Designing an antibody Fv against a muconolactone isomerase domain-containing protein from Tannerella

Target sequence: MTEYYLLECMIPDELPDKQFVESTKALLSFSRLMKCPCRQVQGENYWLVELPADQYAFCEAINAFEAFCPLYQIAHSLQYYPVETCPIRVK

Starting Fv, with VH and VL each numbered sequentially: VH: EVQLVESGGGLVQPGGSLRLSCAASGFKTNFRIMHWVRQAPGKGLEWVASIHRVLGETSYADSVKGRFTISADTSKNTAYLQMNSLRAEDTAVYYCARLRTNDRSYWGQGTLVTVSS VL: DIQMTQSPSSLSASVGDRVTITCRASQSIIFRLAWYQQKPGKAPKLLIYSGDKLASGVPSRFSGSRSGTDFTLTISSLQPEDFATYYCQQSLLHPYTFGQGTKVEIK

This is the structural model for those sequences.
């Protein structure tokens, strides 16, 4: 049974087409910078970002995406089961 | 109120053509993605086609590929399904749908297409 | 293509019963599964998305779960308005595919 840590990102439907294009490009660029593979769910406004399995790297990545997503009006949700509070956010 | 309204269904002979329309209204912005899903009488749901208007992507179920064409007109906020070379097995209620917009879906009321000789 | 196998095809139940419907994907679809409810003459309604997340406006008696490629829809205490046909649908890869449906009837 395979499990992995996936962040689902969505560009809300109420946003204009120009914002969709800009936010999509930004998400792809940021995912590349973070070395988190990102792929479109075929024919949807959704993107799946694969987060690192290492707990420290996971916390760095999720904190980075949580800061990044609002800048481009990207909604996101973690599909991964509950984890401890990330060290950076707690401290 | 937000609505999807299908139109263009009817009775047609095998080998004939129909064009279905799906008019979207009440949404804050034009749809980016629309799906067509059909349901034969007394049967289950079957996904037929989708279009991503901004990315220009279209996809079709194998059962309709080459015969059906999905398209959109941004100025009318309307999606279309051109159905050619119709067969008896295409008889169904055709729904247009936004299958998932965050945490909800939107479906039209359906339009019946009957293909019989 | 990804086949979605639903079971049972139908069931009879009484108001207040706990109802469980299962859906198996022919290959991994990760968490990309939705559950829809359909009443006769009506369009389907989204109940559960992403395997276990409750759609807007859906009562909390509905829940979804996942174990590998096996997905379960549970109605904790069946209500009169829950007699309907239920479909699972994978939303990972085109062509999107539905299960064959499960009809829940009054016992």
């Amino acid at each position: 049974m395979t499990e992995y840590y996936l962040l689902e990102c969505m560009i809300p439907d109420e946003l204009p087409d120009k914002q969709f294009v800009e936010s999509t490009k930004a998400l792809l660029s940021f995912s590349r910078l973070m070395k988190c593979p990102c792929r479109q769910v075929q024919g949807e406004n959704y993107w799946l970002v694969e987060l690192p399995a290492d707990q420290y790297a996971f916390c760095e990545a999720i904190n980075a995406f949580e800061a990044f997503c609002p800048l481009y009006q990207i909604a996101h949700s973690l599909q991964y089961y509950p984890v401890e509070t990330c060290p950076i956010r707690v401290k | 109120e937000v609505q999807l309204v299908e139109s263009g269904g009817g009775l047609v002979q095998p080998g004939g053509s129909l064009r279905l329309s799906c008019a979207a209204s009440g949404f804050k912005t034009n749809f980016r993605i629309m799906h067509w899903v059909r349901q034969a009488p007394g049967k289950g749901l079957e996904w037929v086609a989708s279009i991503h208007r901004v990315l220009g992507e279209t996809s079709y179920a194998d059962s309709v590929k080459g015969r059906f064409t999905i398209s959109a007109d941004t100025s009318k906020n309307t999606a279309y399904l051109q159905m050619n070379s119709l067969r008896a097995e295409d008889t169904a209620v055709y729904y247009c749908a936004r299958l998932r917009t965050n945490d909800r879906s939107y479906w039209g009321q359906g339009t019946l297409v009957t293909v019989s000789s | 293509d990804i086949q979605m196998t639903q079971s049972p095809s139908s069931l009879s139940a009484s108001v207040g019963d706990r109802v469980t419907i299962t859906c198996r994907a022919s290959q991994s679809i990760i968490f990309r599964l939705a559950w829809y409810q359909q009443k006769p003459g009506k369009a389907p309604k989204l109940l559960i998305y992403s395997g276990d997340k409750l759609a807007s406006g859906v009562p909390s008696r509905f829940s979804g779960s996942r174990s590998g490629t096996d997905f379960t829809l549970t109605i904790s205490s069946l209500q009169p308005e829950d007699f309907a046909t239920y479909y699972c649908q994978q939303s990972l890869l085109h062509p999107y595919t539905f299960g064959q449906g499960t009809k829940v009837e009054i016992k």

All structures and binding effects described here are computed predictions, and none was measured.

Step 1. VL I30K, in CDR-L1, underperforms the starting design in silico. The isoleucine only grazes target Leu6 and Leu48, whereas the lysine packs against Glu3 and Leu6 and forms a salt bridge with Glu3. Across the interface, however, VH Thr29 and Thr101 lose hydrogen bonds to target Asp13, although Thr29 finds the Glu14 backbone instead. The new charge pair may not repay that disturbance.

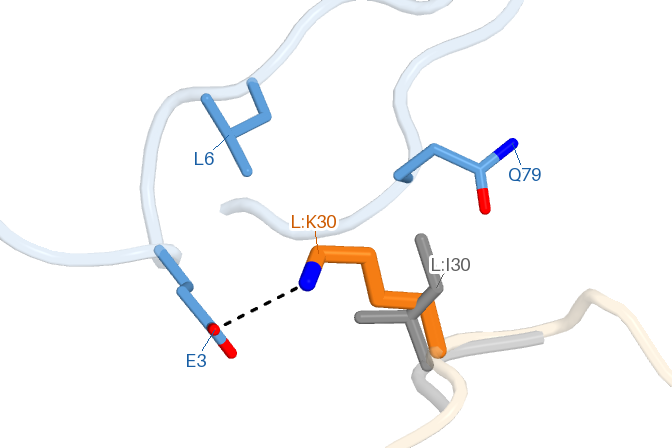
VL I30K near target Glu3, Leu6 and Gln79, with the old binder laid onto the new pose (old side chain gray, new one orange, target residues blue). Dashes in these pictures mark polar contacts in a single prediction; the description keeps to bonds found in a majority of the models.

Step 2. VL R32W, also in CDR-L1, is disfavored by the calculation. Tryptophan keeps the arginine's contact with target Val41 and adds Tyr46 and Leu48, but cannot replace its salt bridge to Glu8. VH Thr101 again loses its hydrogen bond to target Asp13. Beside an acidic residue, charge appears to be worth more than extra nonpolar surface.

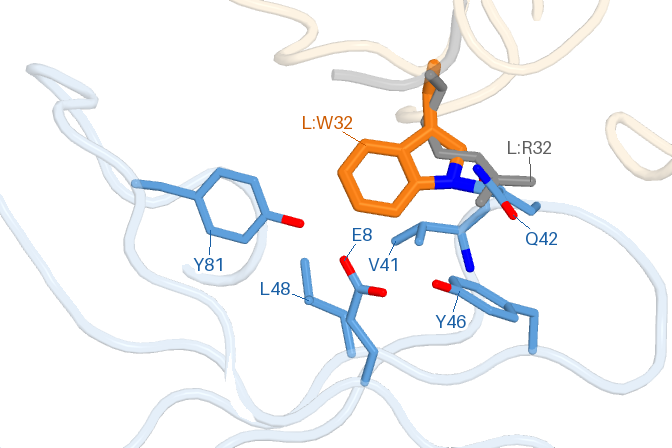
VL R32W with target Glu8, Val41, Tyr46 and Leu48.

Step 3. With VH N102G, in CDR-H3, predicted binding is improved. The asparagine rests against target Met10, while the glycine hydrogen-bonds to Tyr46 through its backbone. VL Ser50 also gains a backbone hydrogen bond with target Gln79. Small, flexible glycine plausibly lets the loop settle where its main chain can bond. This design becomes the parent sequence.

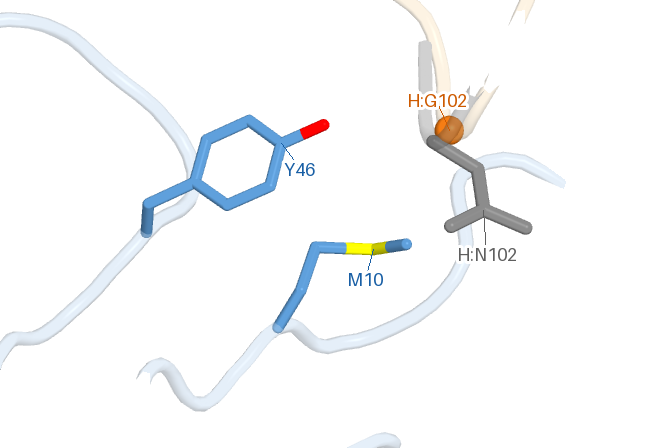
VH N102G with target Met10 and Tyr46.

Step 4. VH E57I, in CDR-H2, underperforms the new parent sequence in silico. Glutamate hydrogen-bonds to the backbone of target Gly43, which isoleucine cannot do with its nonpolar side chain, and the replacement merely brushes Gln40. The bond from VH Gly102 to target Tyr46 also disappears, suggesting that polar contacts are given up for too little packing.

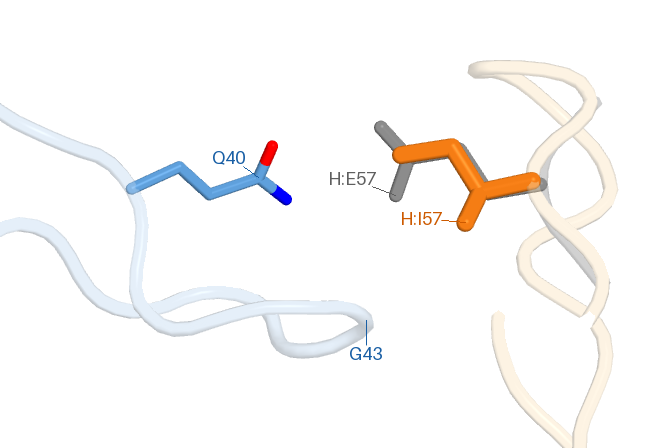
VH E57I with target Gln40 and Gly43.

Step 5. Predicted binding is reduced by VL Y96V, in CDR-L3. Tyrosine both packs against target Glu44 and hydrogen-bonds to it. Valine, shorter and without a hydroxyl, lies against Gln42 instead. The pose shifts, and despite new VL packing elsewhere, VH His35 and His52 also let go of Glu44. The tyrosine seems to help both chains hold this target loop.

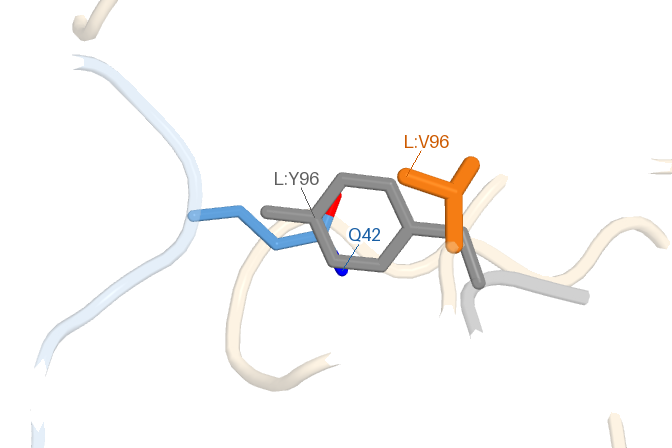
VL Y96V near target Gln42, with the old binder laid onto the new pose.

Step 6. The calculation disfavors VH S59P, in CDR-H2. Serine has only a marginal contact with target Gln42, and proline has no lasting contact at all. The cost is probably indirect: proline constrains the backbone and removes an amide hydrogen. Consistent with a local distortion, VH His35 loses its hydrogen bond to target Glu44, and VL His94 loses one to Gln42.

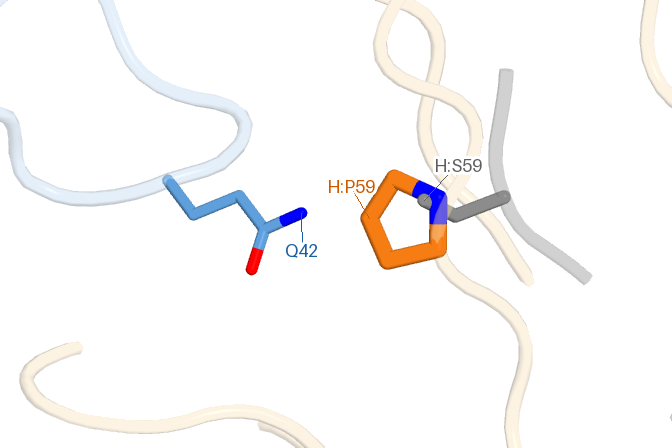
VH S59P beside target Gln42.

Step 7. VH V54L, in CDR-H2, underperforms in silico. Both side chains pack against Asp17 and Phe20 in a target helix, so the extra carbon reaches no new partner. Elsewhere, VH His52 gains packing with target Gly43 and VH Arg32 loses packing with Asp13. Leucine may fit less comfortably, but the contacts offer no clear explanation.

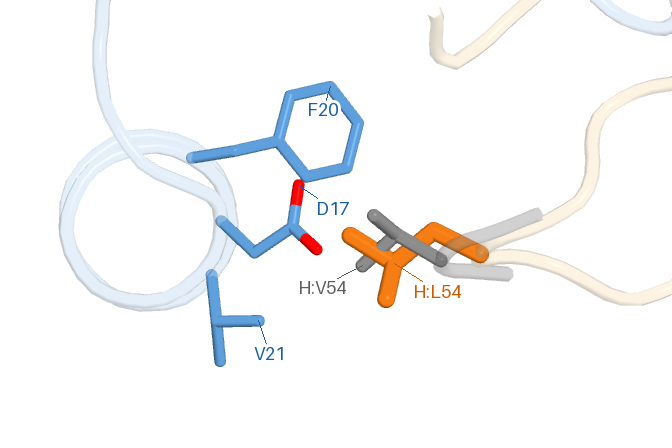
VH V54L with target Asp17, Phe20 and Val21.

Step 8. For VL K53Q, in CDR-L2, predicted binding is reduced. Lysine just reaches target Gln79, and glutamine makes no consistent contact. The nearby bond between VL Ser50 and Gln79 is lost too. Removing a positive charge could matter against this acidic target, though such faint contacts leave the cause uncertain.

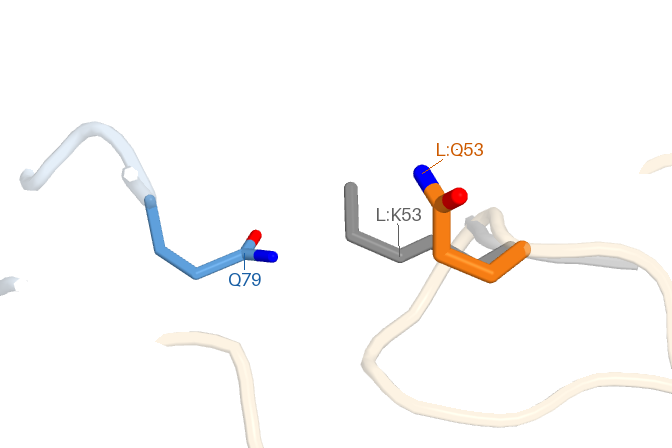
VL K53Q beside target Gln79.

Step 9. VH T29V, in CDR-H1, is strongly disfavored by the calculation. Threonine hydrogen-bonds to the backbone of target Asp13 and packs against Glu14. Valine has nearly the same shape, with a methyl replacing the hydroxyl, yet holds neither contact. VH His35 and His52 lose target Glu44 as well. The hydroxyl likely anchors this CDR to the target loop.

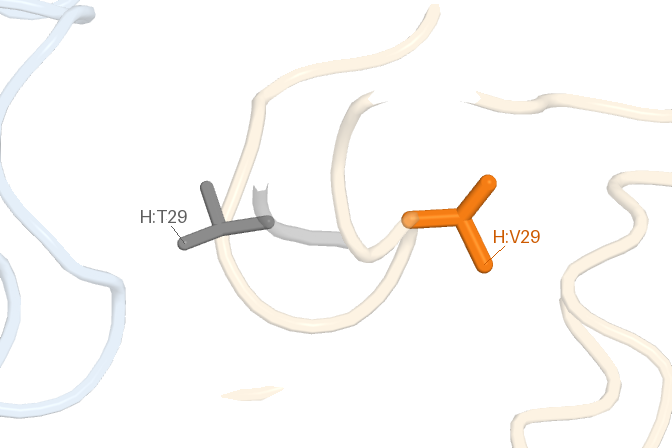
VH T29V, with the old binder laid onto the new pose and no target residue close enough to draw.

Step 10. VH R98K, in CDR-H3, leaves predicted binding essentially unchanged. Lysine preserves the salt bridge to target Asp13, though not the arginine's packing, so charge appears to be the main requirement. The bond from VL Ser50 to target Gln79 vanishes here too, which argues against blaming it for other setbacks. The parent sequence keeps arginine.

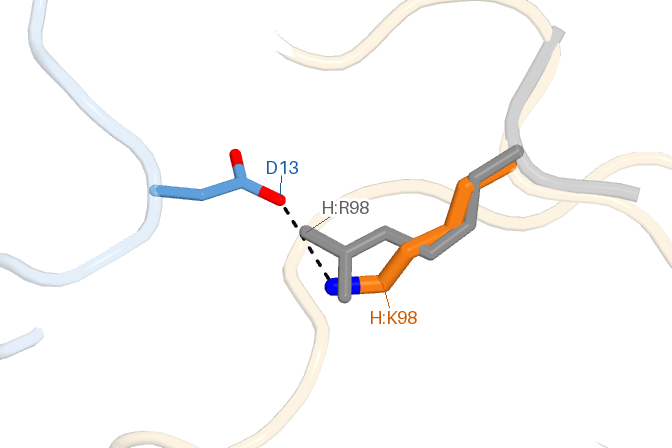
VH R98K with target Asp13.

Step 11. VH R53Q, in CDR-H2, underperforms by a wide margin in silico. Arginine forms a salt bridge with Asp17 in the target helix, while the shorter, neutral glutamine finds no stable partner. Little else changes apart from loss of the VL Ser50 bond, so the missing charge pair is the likeliest cause.

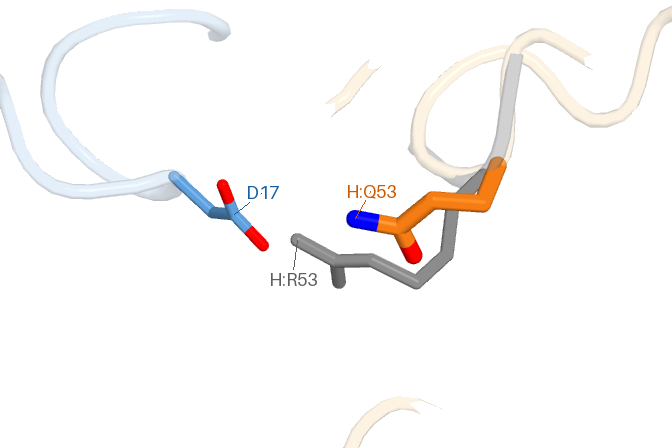
VH R53Q with target Asp17.

Step 12. Predicted binding is reduced with VH H52N, in CDR-H2. The histidine ring packs against target Phe20 and Glu44, linking the helix and a loop. Asparagine trades both contacts for a hydrogen bond to the Gly43 backbone, and VH Arg32 switches its salt bridge from target Asp17 to Asp13. A ring seems to fill this space better than a small amide.

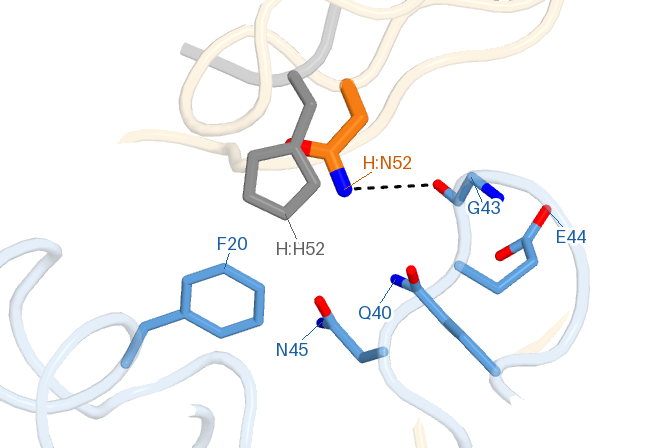
VH H52N with target Phe20, Gly43 and Glu44.

Step 13. VH I33K, in CDR-H1, is disfavored by the calculation. Isoleucine packs against target Glu44 and Asn45. Lysine packs against Gly43 and Glu44, hydrogen-bonds to the Gly43 backbone and forms a salt bridge with Glu44. However, VH His35 loses its bond to Glu44, and VL His94 loses one to the target Gln42 backbone. The long side chain may displace partners that already serve this loop well.

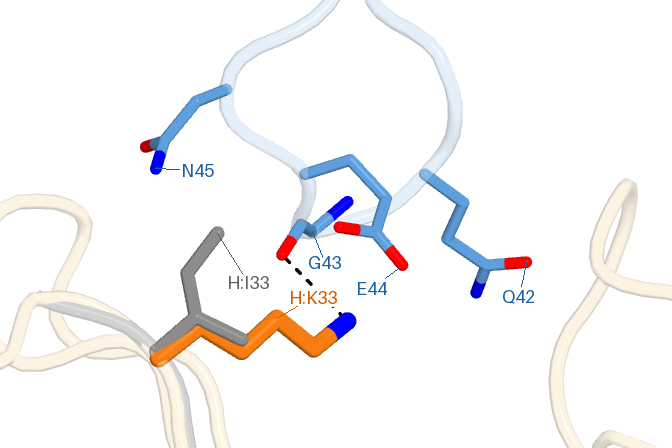
VH I33K with target Gln42, Gly43, Glu44 and Asn45.

Step 14. With VH I33W, predicted binding is sharply reduced. Compared with isoleucine, tryptophan spreads further, covering target Gln42, Gly43 and Glu44 and bonding to the Glu44 backbone. VH His35 is diverted from Glu44 to Gly43, while VH His52 loses its packing with Glu44 and VH Glu57 its bond to Gly43. The bulky ring probably crowds its neighbors out of position.

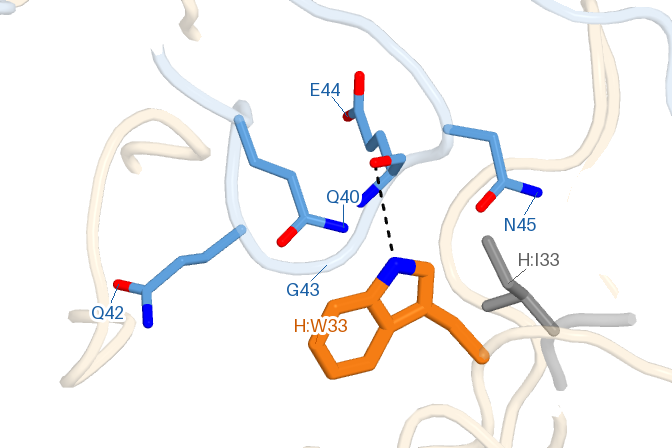
VH I33W with target Gln42, Gly43, Glu44 and Asn45.

Step 15. VH I33V outperforms the parent sequence in silico. Valine gives up the isoleucine's contact with target Asn45 but still packs against Glu44, and VH His35 keeps its bond there. VH Arg32 gains a bond to the target Ile11 backbone and moves its salt bridge from Asp17 to Asp13, while VH Glu57 releases Gly43. Together with lysine and tryptophan, this suggests a tight site suited to a compact side chain. The change is kept.

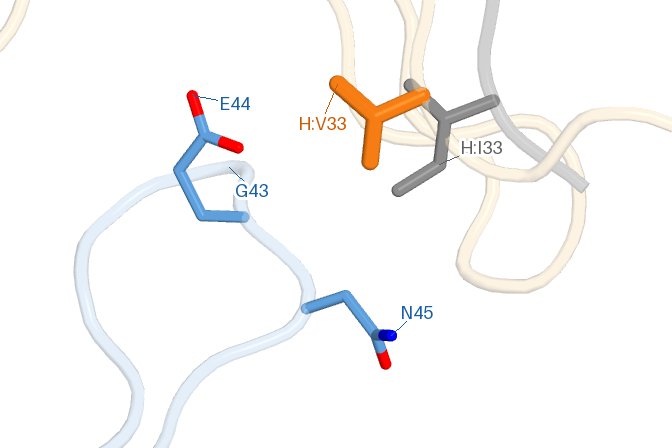
VH I33V with target Gly43, Glu44 and Asn45.

The best design overall carries VH I33V + N102G and leaves VL unchanged. It far outperforms the starting design in silico, and its interface is predicted with confidence.

Final Fv: VH: EVQLVESGGGLVQPGGSLRLSCAASGFKTNFRVMHWVRQAPGKGLEWVASIHRVLGETSYADSVKGRFTISADTSKNTAYLQMNSLRAEDTAVYYCARLRTGDRSYWGQGTLVTVSS VL: DIQMTQSPSSLSASVGDRVTITCRASQSIIFRLAWYQQKPGKAPKLLIYSGDKLASGVPSRFSGSRSGTDFTLTISSLQPEDFATYYCQQSLLHPYTFGQGTKVEIK

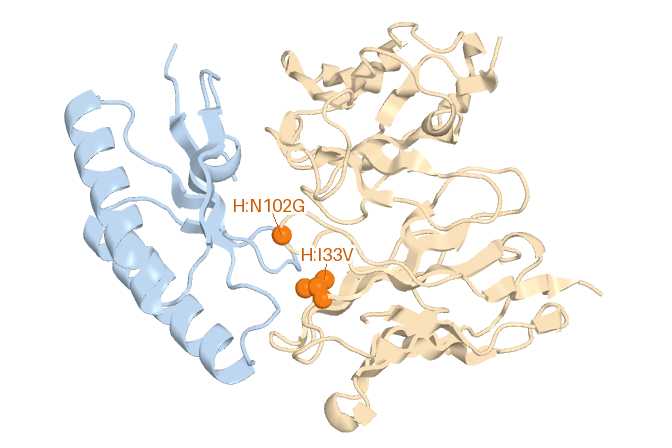
The whole final complex, with the target pale blue, the binder pale orange and side chains that differ from the start as orange spheres.

Against this target, the predictions favor positive charges facing the acidic residues: VH Arg53 at Asp17, VH Arg32 and Arg98 at Asp13, and VH Arg100 and VL Arg32 at Glu8. Lysine serves about equally well at VH 98. The target loop around Asp13 also offers backbone hydrogen bonds, taken up by VH Arg32 and the hydroxyl of VH Thr29.

At target Glu44, the calculation favors hydrogen bonds from VH His35 and VL Tyr96, with a small nonpolar residue at VH 33. VL His94 holds neighboring target Gln42, and VH 57 does better as glutamate than as isoleucine. Glycine at VH 102 brings the backbone to target Tyr46. Target Phe20 is covered by VH His52, Val54 and Leu55, and target Leu6 and Leu48 by VL Phe31, although changes at VH 55 and VL 31 remain untested.

The predictions argue against neutralizing the salt-bridging arginines, removing the hydroxyl at VH 29 or the tyrosine at VL 96, enlarging VH 33 or 54, and placing proline at VH 59. They also disfavor new contacts that come at the expense of the existing hydrogen bonds to target Asp13 and Glu44.